Engineer: What is the target, and where does the binder sit?

Analyst: It is a Pedobacter protein of the SMI1/KNR4 (SUKH-1) family, possibly a single domain. A two-helix minibinder lies across a site made of helices, strands and loops, with both acidic and hydrophobic patches.

Engineer: The target sequence is MNKFKQLFENKKGIIKKLGIIFNKPCSEQDITDLQSKLSCPLPSDLIEFYTFCDGIETEDFMFRIVQISEVIDYLNELKSNMLHFAEYMIYSDQWLIQLNEGGSYEILNNDHETKEMTVQSNSIFEFLEIYLTGGLFSKLNNNNNNNSFWDRLNKNLG

The starting binder is SSKERRIERVIERSKKFSDLLSRARRRILANASGSPELVRDNDELMRENRRRFKKRIKEIEEE

Predicted complex (target, then binder):
Amino acid sequence: MNKFKQLFENKKGIIKKLGIIFNKPCSEQDITDLQSKLSCPLPSDLIEFYTFCDGIETEDFMFRIVQISEVIDYLNELKSNMLHFAEYMIYSDQWLIQLNEGGSYEILNNDHETKEMTVQSNSIFEFLEIYLTGGLFSKLNNNNNNNSFWDRLNKNLG
Amino acid sequence: SSKERRIERVIERSKKFSDLLSRARRRILANASGSPELVRDNDELMRENRRRFKKRIKEIEEE
Repeated sequence: MNKFKQLFENKKGIIKKLGIIFNKPCSEQDITDLQSKLSCPLPSDLIEFYTFCDGIETEDFMFRIVQISEVIDYLNELKSNMLHFAEYMIYSDQWLIQLNEGGSYEILNNDHETKEMTVQSNSIFEFLEIYLTGGLFSKLNNNNNNNSFWDRLNKNLG
Repeated sequence: SSKERRIERVIERSKKFSDLLSRARRRILANASGSPELVRDNDELMRENRRRFKKRIKEIEEE
């Protein structure tokens, strides 16, 4: 079974709480089109993720994983073999995948306000586990503080 | 074109977030215990959305 399908089936309560909406899976052509624009091979777990779903949205629009067509559209803005993979709010936080020639990769957090890039994870599976536990938004001094408004709103208005 | 599609996506997402904040603002004000802090924070998020929208559009247009 696809490991991402298994991951999310084991977290149904959290998925409902977070309002996660899964896009339909990518076609083989979509994945081939992305690979054709890159000199590094796509990691097998990235392919497995997009075979499970073409990114995710959330009902409150706070978090998303970018559809592959949008990944392709943003390639010209980024360094070679770097992908715009995920974002929190419109342009508050960005997560990028840096592909390496050896088939490994890094997931980087990019805060447009601080110019600082930091390694978030080396695995999409780990990245999603961190997201599902609320760990992506842990620091006060990057824009991850915006989730405290939504938490306060939900507590106040039910 | 790629540039046009990216601009359309930025417009769409900025509008959806603005609509979400507007709905939240109406709910805060309709609540008997409506919080001035929540209204102020909502308005700040709205201003930040507008600022980031303008910045992002300018970045795409200047490529």

Analyst: All structures and outcomes here are computed predictions, not measurements. Each candidate is compared with the parent, the best design so far.

Engineer: What is S2E/R51P likely to do to binding?

Analyst: Likely diminish it. In the parent, binder S2 hydrogen-bonds to the backbone of target D73, and binder R51 grazes target E113. The candidate has no reliable pose. Glutamate beside an acid could be repelled, and proline could disrupt the second helix.

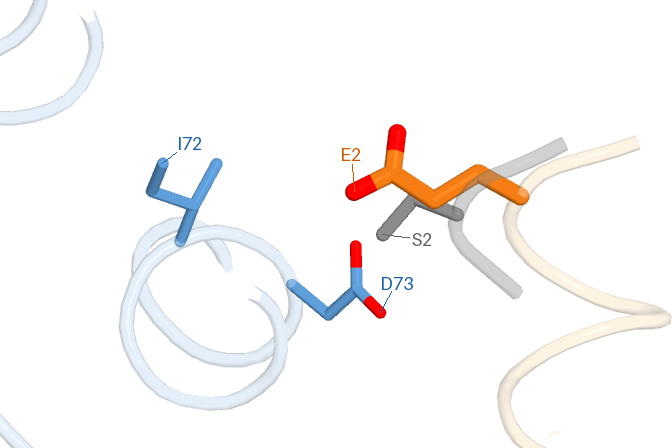
S2E near target I72 and D73, with the old side chain gray, the new one orange and target residues blue. Only one of the repeated predictions is pictured each time, with dashes for its possible hydrogen bonds; some don't hold up in repeat predictions, and the text doesn't count them.

Engineer: Is R9I/E48I/R51A harmful or helpful to the complex?

Analyst: Neither; it is predicted to be roughly neutral. Binder I9 still packs against target E70 but loses arginine's salt bridges to E70 and D73. I48 gains only a glancing contact with target M89, and A51 loses one with E113. Those bridges look dispensable.

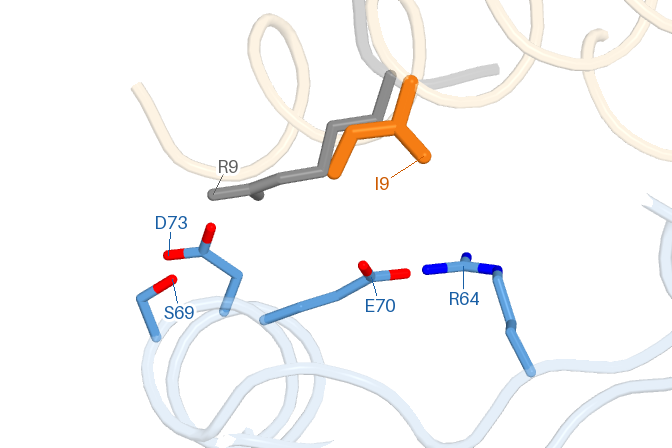
R9I with target R64, S69, E70 and D73.

Engineer: Is binding worse or better with R6S/S33L/D41F?

Analyst: Predicted to be worse, with no dependable pose. Binder R6 packs along target D73, Y74 and E77 and pairs with E77, while binder D41 pairs with target R152. Neither replacement can form a salt bridge, which may explain the loss. S33 has no steady contact to lose.

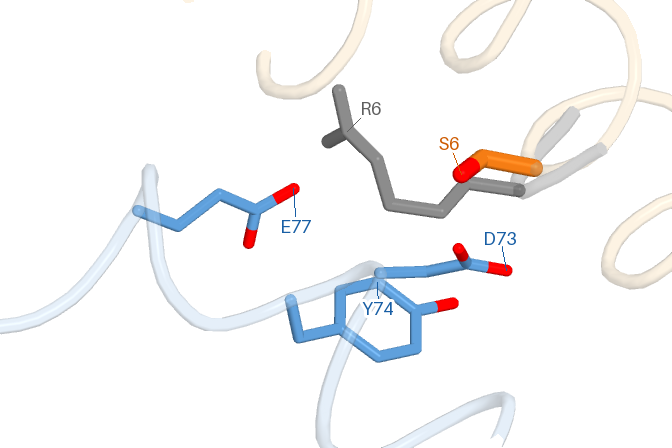
R6S laid onto the parent's pose, with target D73, Y74 and E77.

Engineer: Is R6K/S22A predicted to strengthen or weaken binding?

Analyst: Neither; predicted binding stays about the same. Lysine, also long and positive, keeps the salt bridge to target E77, the packing against Y74 and the hydrogen bond to D73's backbone. Binder position 22 makes no steady contact either way. The parent stays.

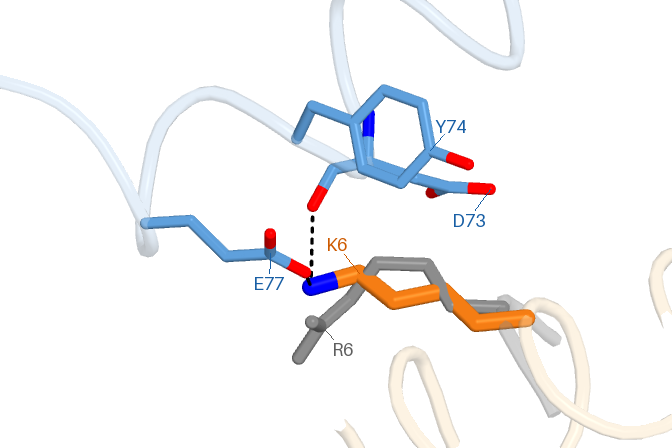
R6K with target D73, Y74 and E77.

Engineer: Is S35R/R56L likely to be harmful to binding?

Analyst: Yes, likely harmful, and the placement becomes uncertain. Binder R56, on the second helix, forms another salt bridge to target E77, which leucine cannot replace. That is a plausible cause, though the loop mutation, at a position without steady contacts, could contribute.

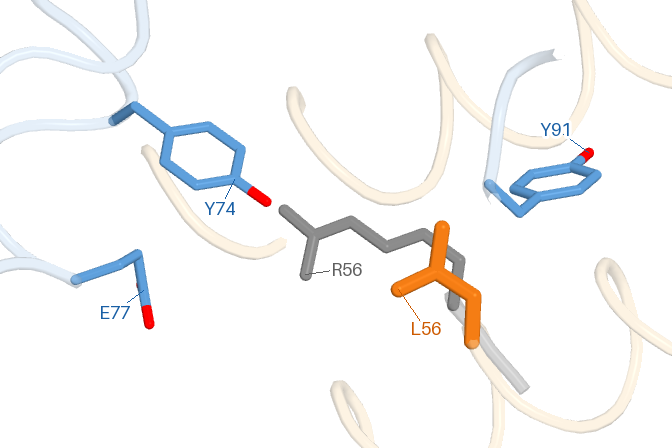
R56L with target Y74, E77 and Y91.

Engineer: What is S14F/L20Q likely to do?

Analyst: Likely enhance binding, so this becomes the parent. Binder F14 packs against target I90, where serine made no steady contact. Q20 keeps leucine's contacts with target D60 and W150 and adds F61. Elsewhere, binder R56 reaches I90 and binder E59 hydrogen-bonds to target H112. The credit can't be divided between the mutations.

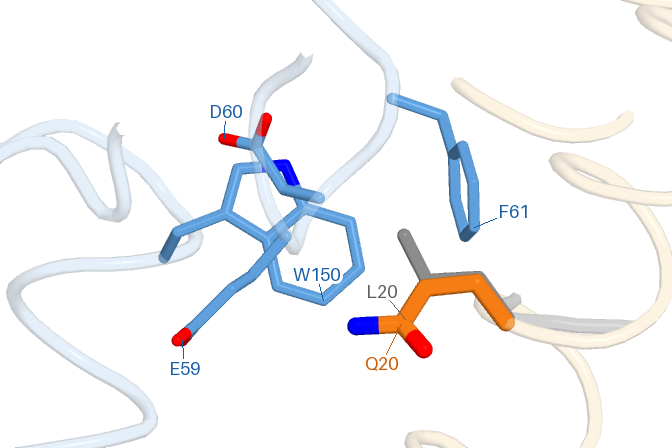
L20Q with target E59, D60, F61 and W150.

Engineer: Is N49R/E59N harmful or helpful?

Analyst: Very harmful in the prediction, which finds no convincing pose. Binder N49 sits at the edge of target M89 and I90, where a bulky charged residue may fit poorly. Shortening binder E59 also puts its hydrogen bond to target H112 at risk.

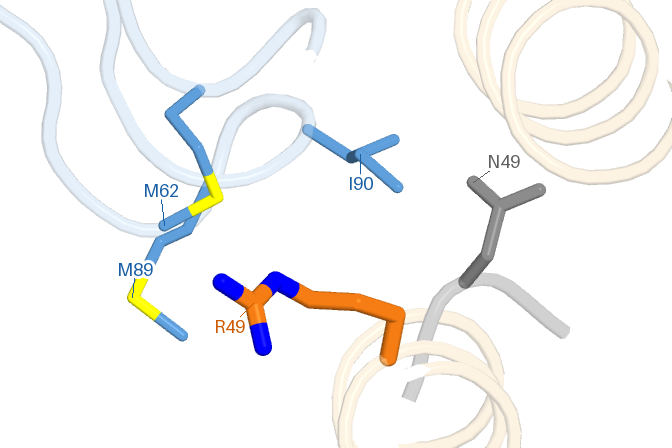
N49R with target M62, M89 and I90.

Engineer: Is binding worse or better with R6G/L38K?

Analyst: Predicted to be far worse, without a settled pose. Glycine removes the binder side chain that pairs with target E77, and it favors helices poorly. Binder L38 packs against target F149 and R152, so lysine would put a charge on a hydrophobic contact beside another positive charge. Either could be responsible.

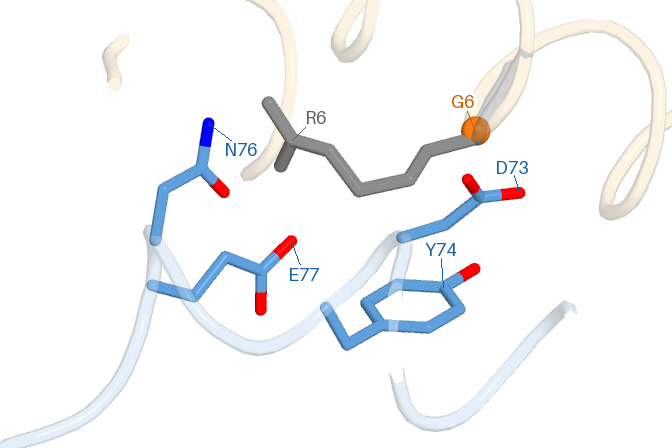
R6G laid onto the parent's pose, with target D73, Y74, N76 and E77.

Engineer: Does Q20V/I28D strengthen or weaken predicted binding?

Analyst: It is predicted to weaken it, and the pose is unreliable. Binder I28 rests on target F149, L153 and L157, a greasy patch ill suited to aspartate. Valine also removes Q20's polar group near target D60, though the starting design manages with leucine there.

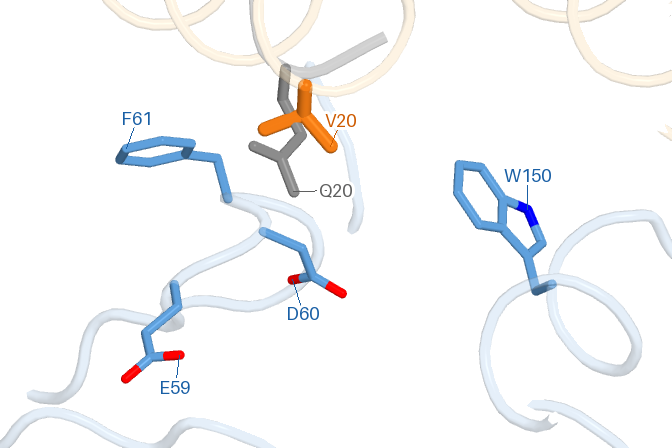
Q20V with target E59, D60, F61 and W150.

Engineer: Is F17M/Q20S likely to be harmful?

Analyst: No, likely beneficial, and both mutations carry forward. Binder M17 keeps phenylalanine's contacts with target M62 and M89 and trades W150 for F61. S20 gives up glutamine's packing but hydrogen-bonds to the backbone of target D60. A flexible hydrophobe and a small polar residue may fit this loop better together.

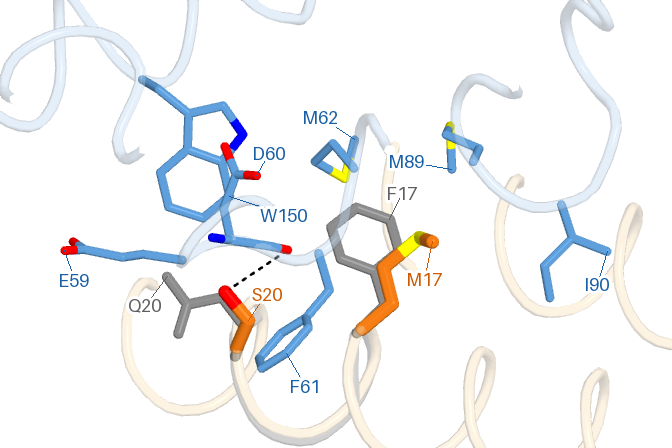
F17M/Q20S with target D60, F61, M62, M89, I90 and W150.

Engineer: What is K16L/R56K likely to do to binding?

Analyst: Likely diminish it sharply. Binder position 16 packs against target F61 either way. K56 still touches target I90 and Y91 but loses arginine's salt bridge to E77 and hydrogen bond to Y91. The binder's R52 and E59 also lose their links to target E113 and H112, respectively. Charge alone seems insufficient at 56; arginine's reach and forked tip may matter.

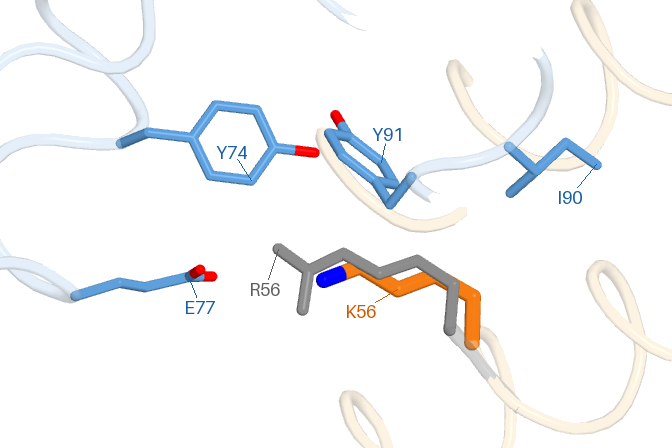
R56K with target Y74, E77, I90 and Y91.

Engineer: Is R9V/R27L harmful or helpful?

Analyst: Neither; the prediction is roughly neutral, so the parent stays. Binder V9 only brushes target R64 and E70, giving up a hydrogen bond to S69 and salt bridges to E70 and D73. Position 27 shifts from target L153 to L157. Again, R9 seems to matter less than its contacts suggest.

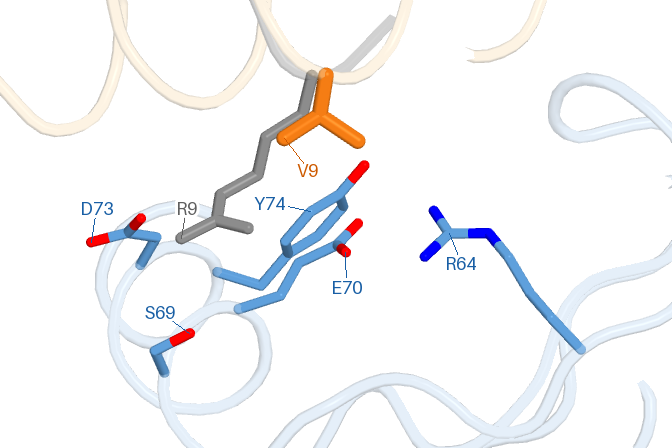
R9V with target R64, S69, E70 and D73.

Engineer: Is binding worse or better with S20Q/D41R?

Analyst: Much worse, by prediction, with no trustworthy pose. Binder D41 packs against target F149 and pairs with R152, so arginine would turn attraction into repulsion. S20's bond to the target backbone is also at stake, but an earlier parent accommodates Q20, making the charge reversal the stronger suspect.

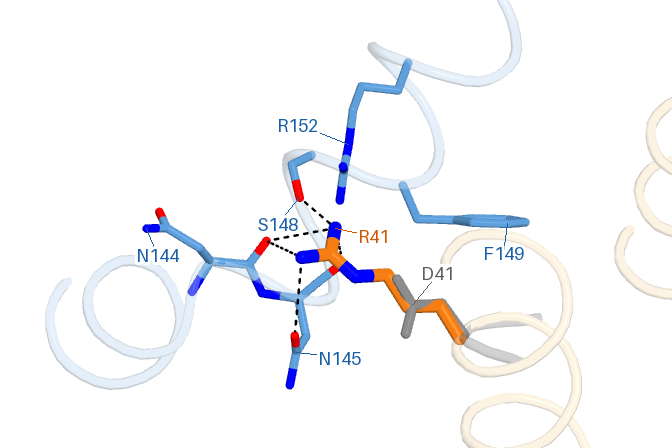
D41R with target S148, F149 and R152.

Engineer: Is M17D/S33W/R56K predicted to strengthen or weaken binding?

Analyst: Predicted to weaken it greatly, leaving the pose unresolved. Aspartate would put a charge where binder M17 meets target F61, M62 and M89. Tryptophan adds bulk to a loop that just skims target N156 and L157. R56K again threatens the links to target E77 and Y91. All three are suspects.

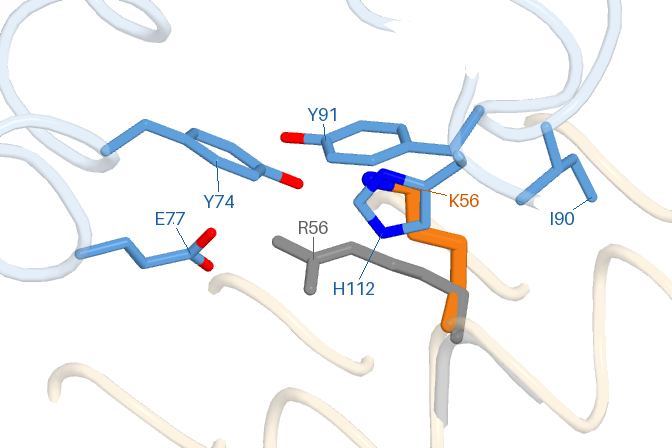
R56K laid onto the parent's pose, with target Y74, E77, I90, Y91 and H112.

Engineer: Is N31Q/L38F likely to be harmful?

Analyst: No, likely neutral. Binder Q31 touches target L157 as asparagine does, and F38 meets the same target residues as leucine: F149, R152, L153 and N156. A larger hydrophobe appears to be tolerated without benefit, and the parent is unchanged.

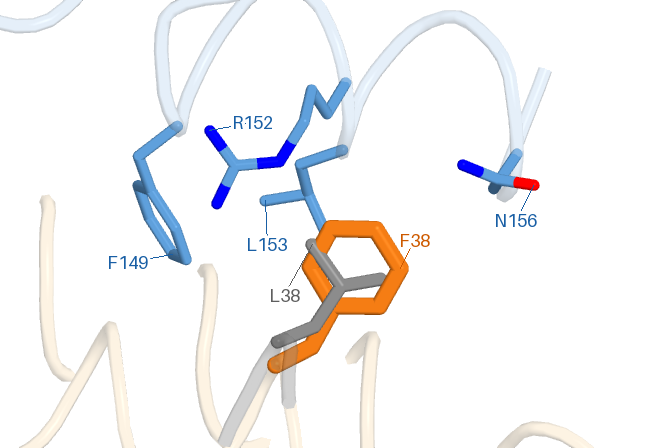
L38F with target F149, R152, L153 and N156.

Engineer: What is R6K/N31R/E63Q likely to do?

Analyst: Likely enhance binding, and it becomes the parent. Binder K6 keeps the salt bridge to target E77 and adds hydrogen bonds to N76 and D73's backbone. R31 adds one to the backbone of target L157. Q63 replaces a like-charge encounter with target E77 by a hydrogen bond. R6K appears in an earlier neutral candidate, so the other two may matter more, though neither is isolated.

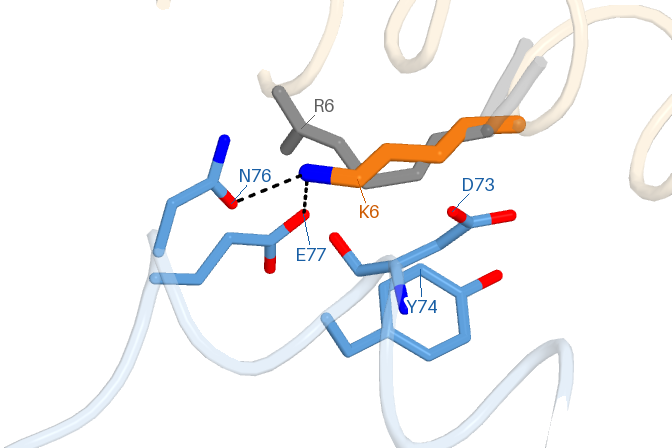
R6K with target D73, Y74, N76 and E77.

Engineer: Is K6V/R13P/E48A harmful or helpful?

Analyst: Predicted to be very harmful. Binder V6 keeps only the packing against target Y74. P13 loses arginine's salt bridge to target E57 and hydrogen bond to F61's backbone, and may kink the first helix. A48 leaves target M89. Escaping like charges at target R64 and E113 apparently doesn't compensate.

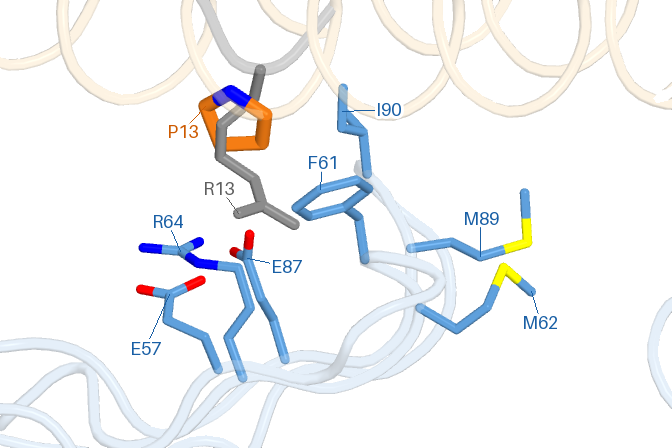
R13P with target E57, F61, R64, E87 and I90.

Engineer: Is binding worse or better with F14S/K55E?

Analyst: Predicted to be better, so both are kept. Binder E55 hydrogen-bonds to target H112, which lysine only grazes. Restoring S14 leaves little contact with target I90, but binder M17 now packs against I90 and F61 in place of M62. Binder E37 also gains a salt bridge to target R152. F14 thus seems unnecessary in this setting.

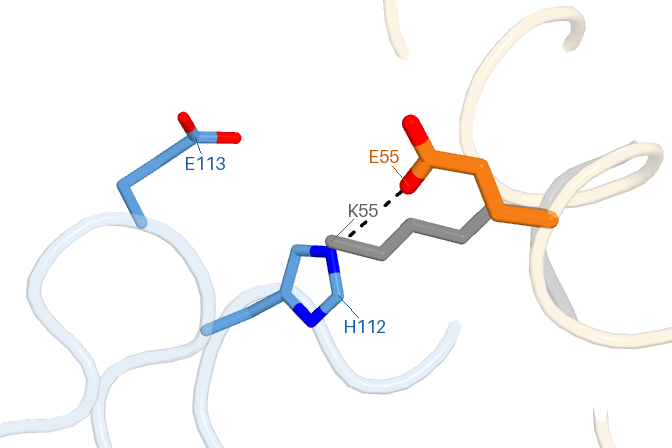
K55E with target H112 and E113.

Engineer: Does E37A/N42D strengthen or weaken predicted binding?

Analyst: It is predicted to weaken it. Binder A37 loses the salt bridge to target R152, and D42 loses asparagine's packing against F149, perhaps because a charge suits that ring poorly. The binder's L21 and A24 also lose contact with target W150, and I28 with F149, suggesting that the whole patch loosens.

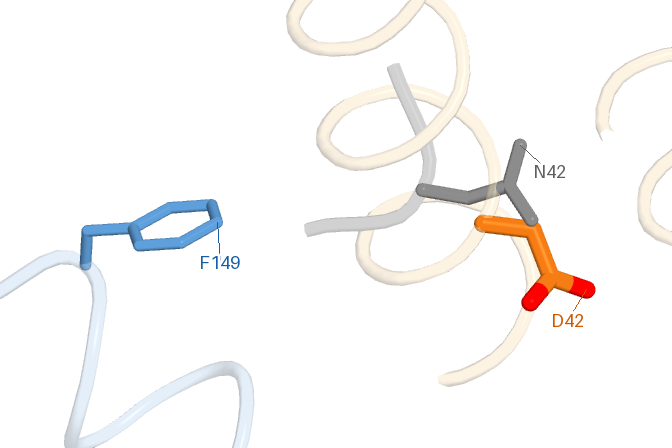
N42D with target F149.

Engineer: Which design is best overall?

Analyst: The F14S/K55E candidate, which has a confidently modelled interface and far better predicted binding than the start. Its net mutations are R6K/F17M/L20S/N31R/K55E/E63Q, and its sequence is SSKERKIERVIERSKKMSDSLSRARRRILARASGSPELVRDNDELMRENRRRFKERIKEIEEQ

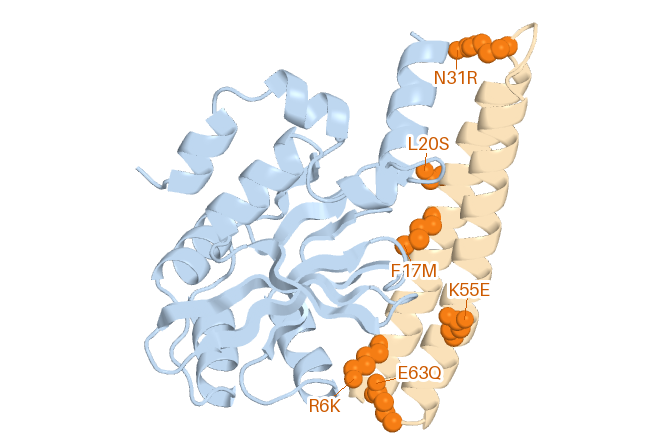
The final complex, with the target pale blue, the binder pale orange and side chains that differ from the start as orange spheres.

Engineer: What does this target want from a binder?

Analyst: The mutations come in groups, so preferences at single positions are inferences. Around target E77, the predictions favor lysine or arginine at binder position 6, arginine at 56 and neutral glutamine at 63. Binder R13 pairs with target E57 and E87, whereas position 9 tolerates hydrophobic replacements.

Along the target's loops, they favor methionine at binder 17 against F61, M89 and I90, serine at 20 for D60's backbone, and R52 and E55 for hydrogen bonds to H112. On the target helix bearing F149, W150 and L153, they favor hydrophobes at binder 21, 28 and 38 and neutral N42. At its rim, the binder's acidic E37 and D41 face target R152, and its R31 meets L157.

The predictions disfavor charges on the hydrophobic contacts, a positive residue facing target R152, short side chains at binder 6, replacing binder R56, and prolines within either helix.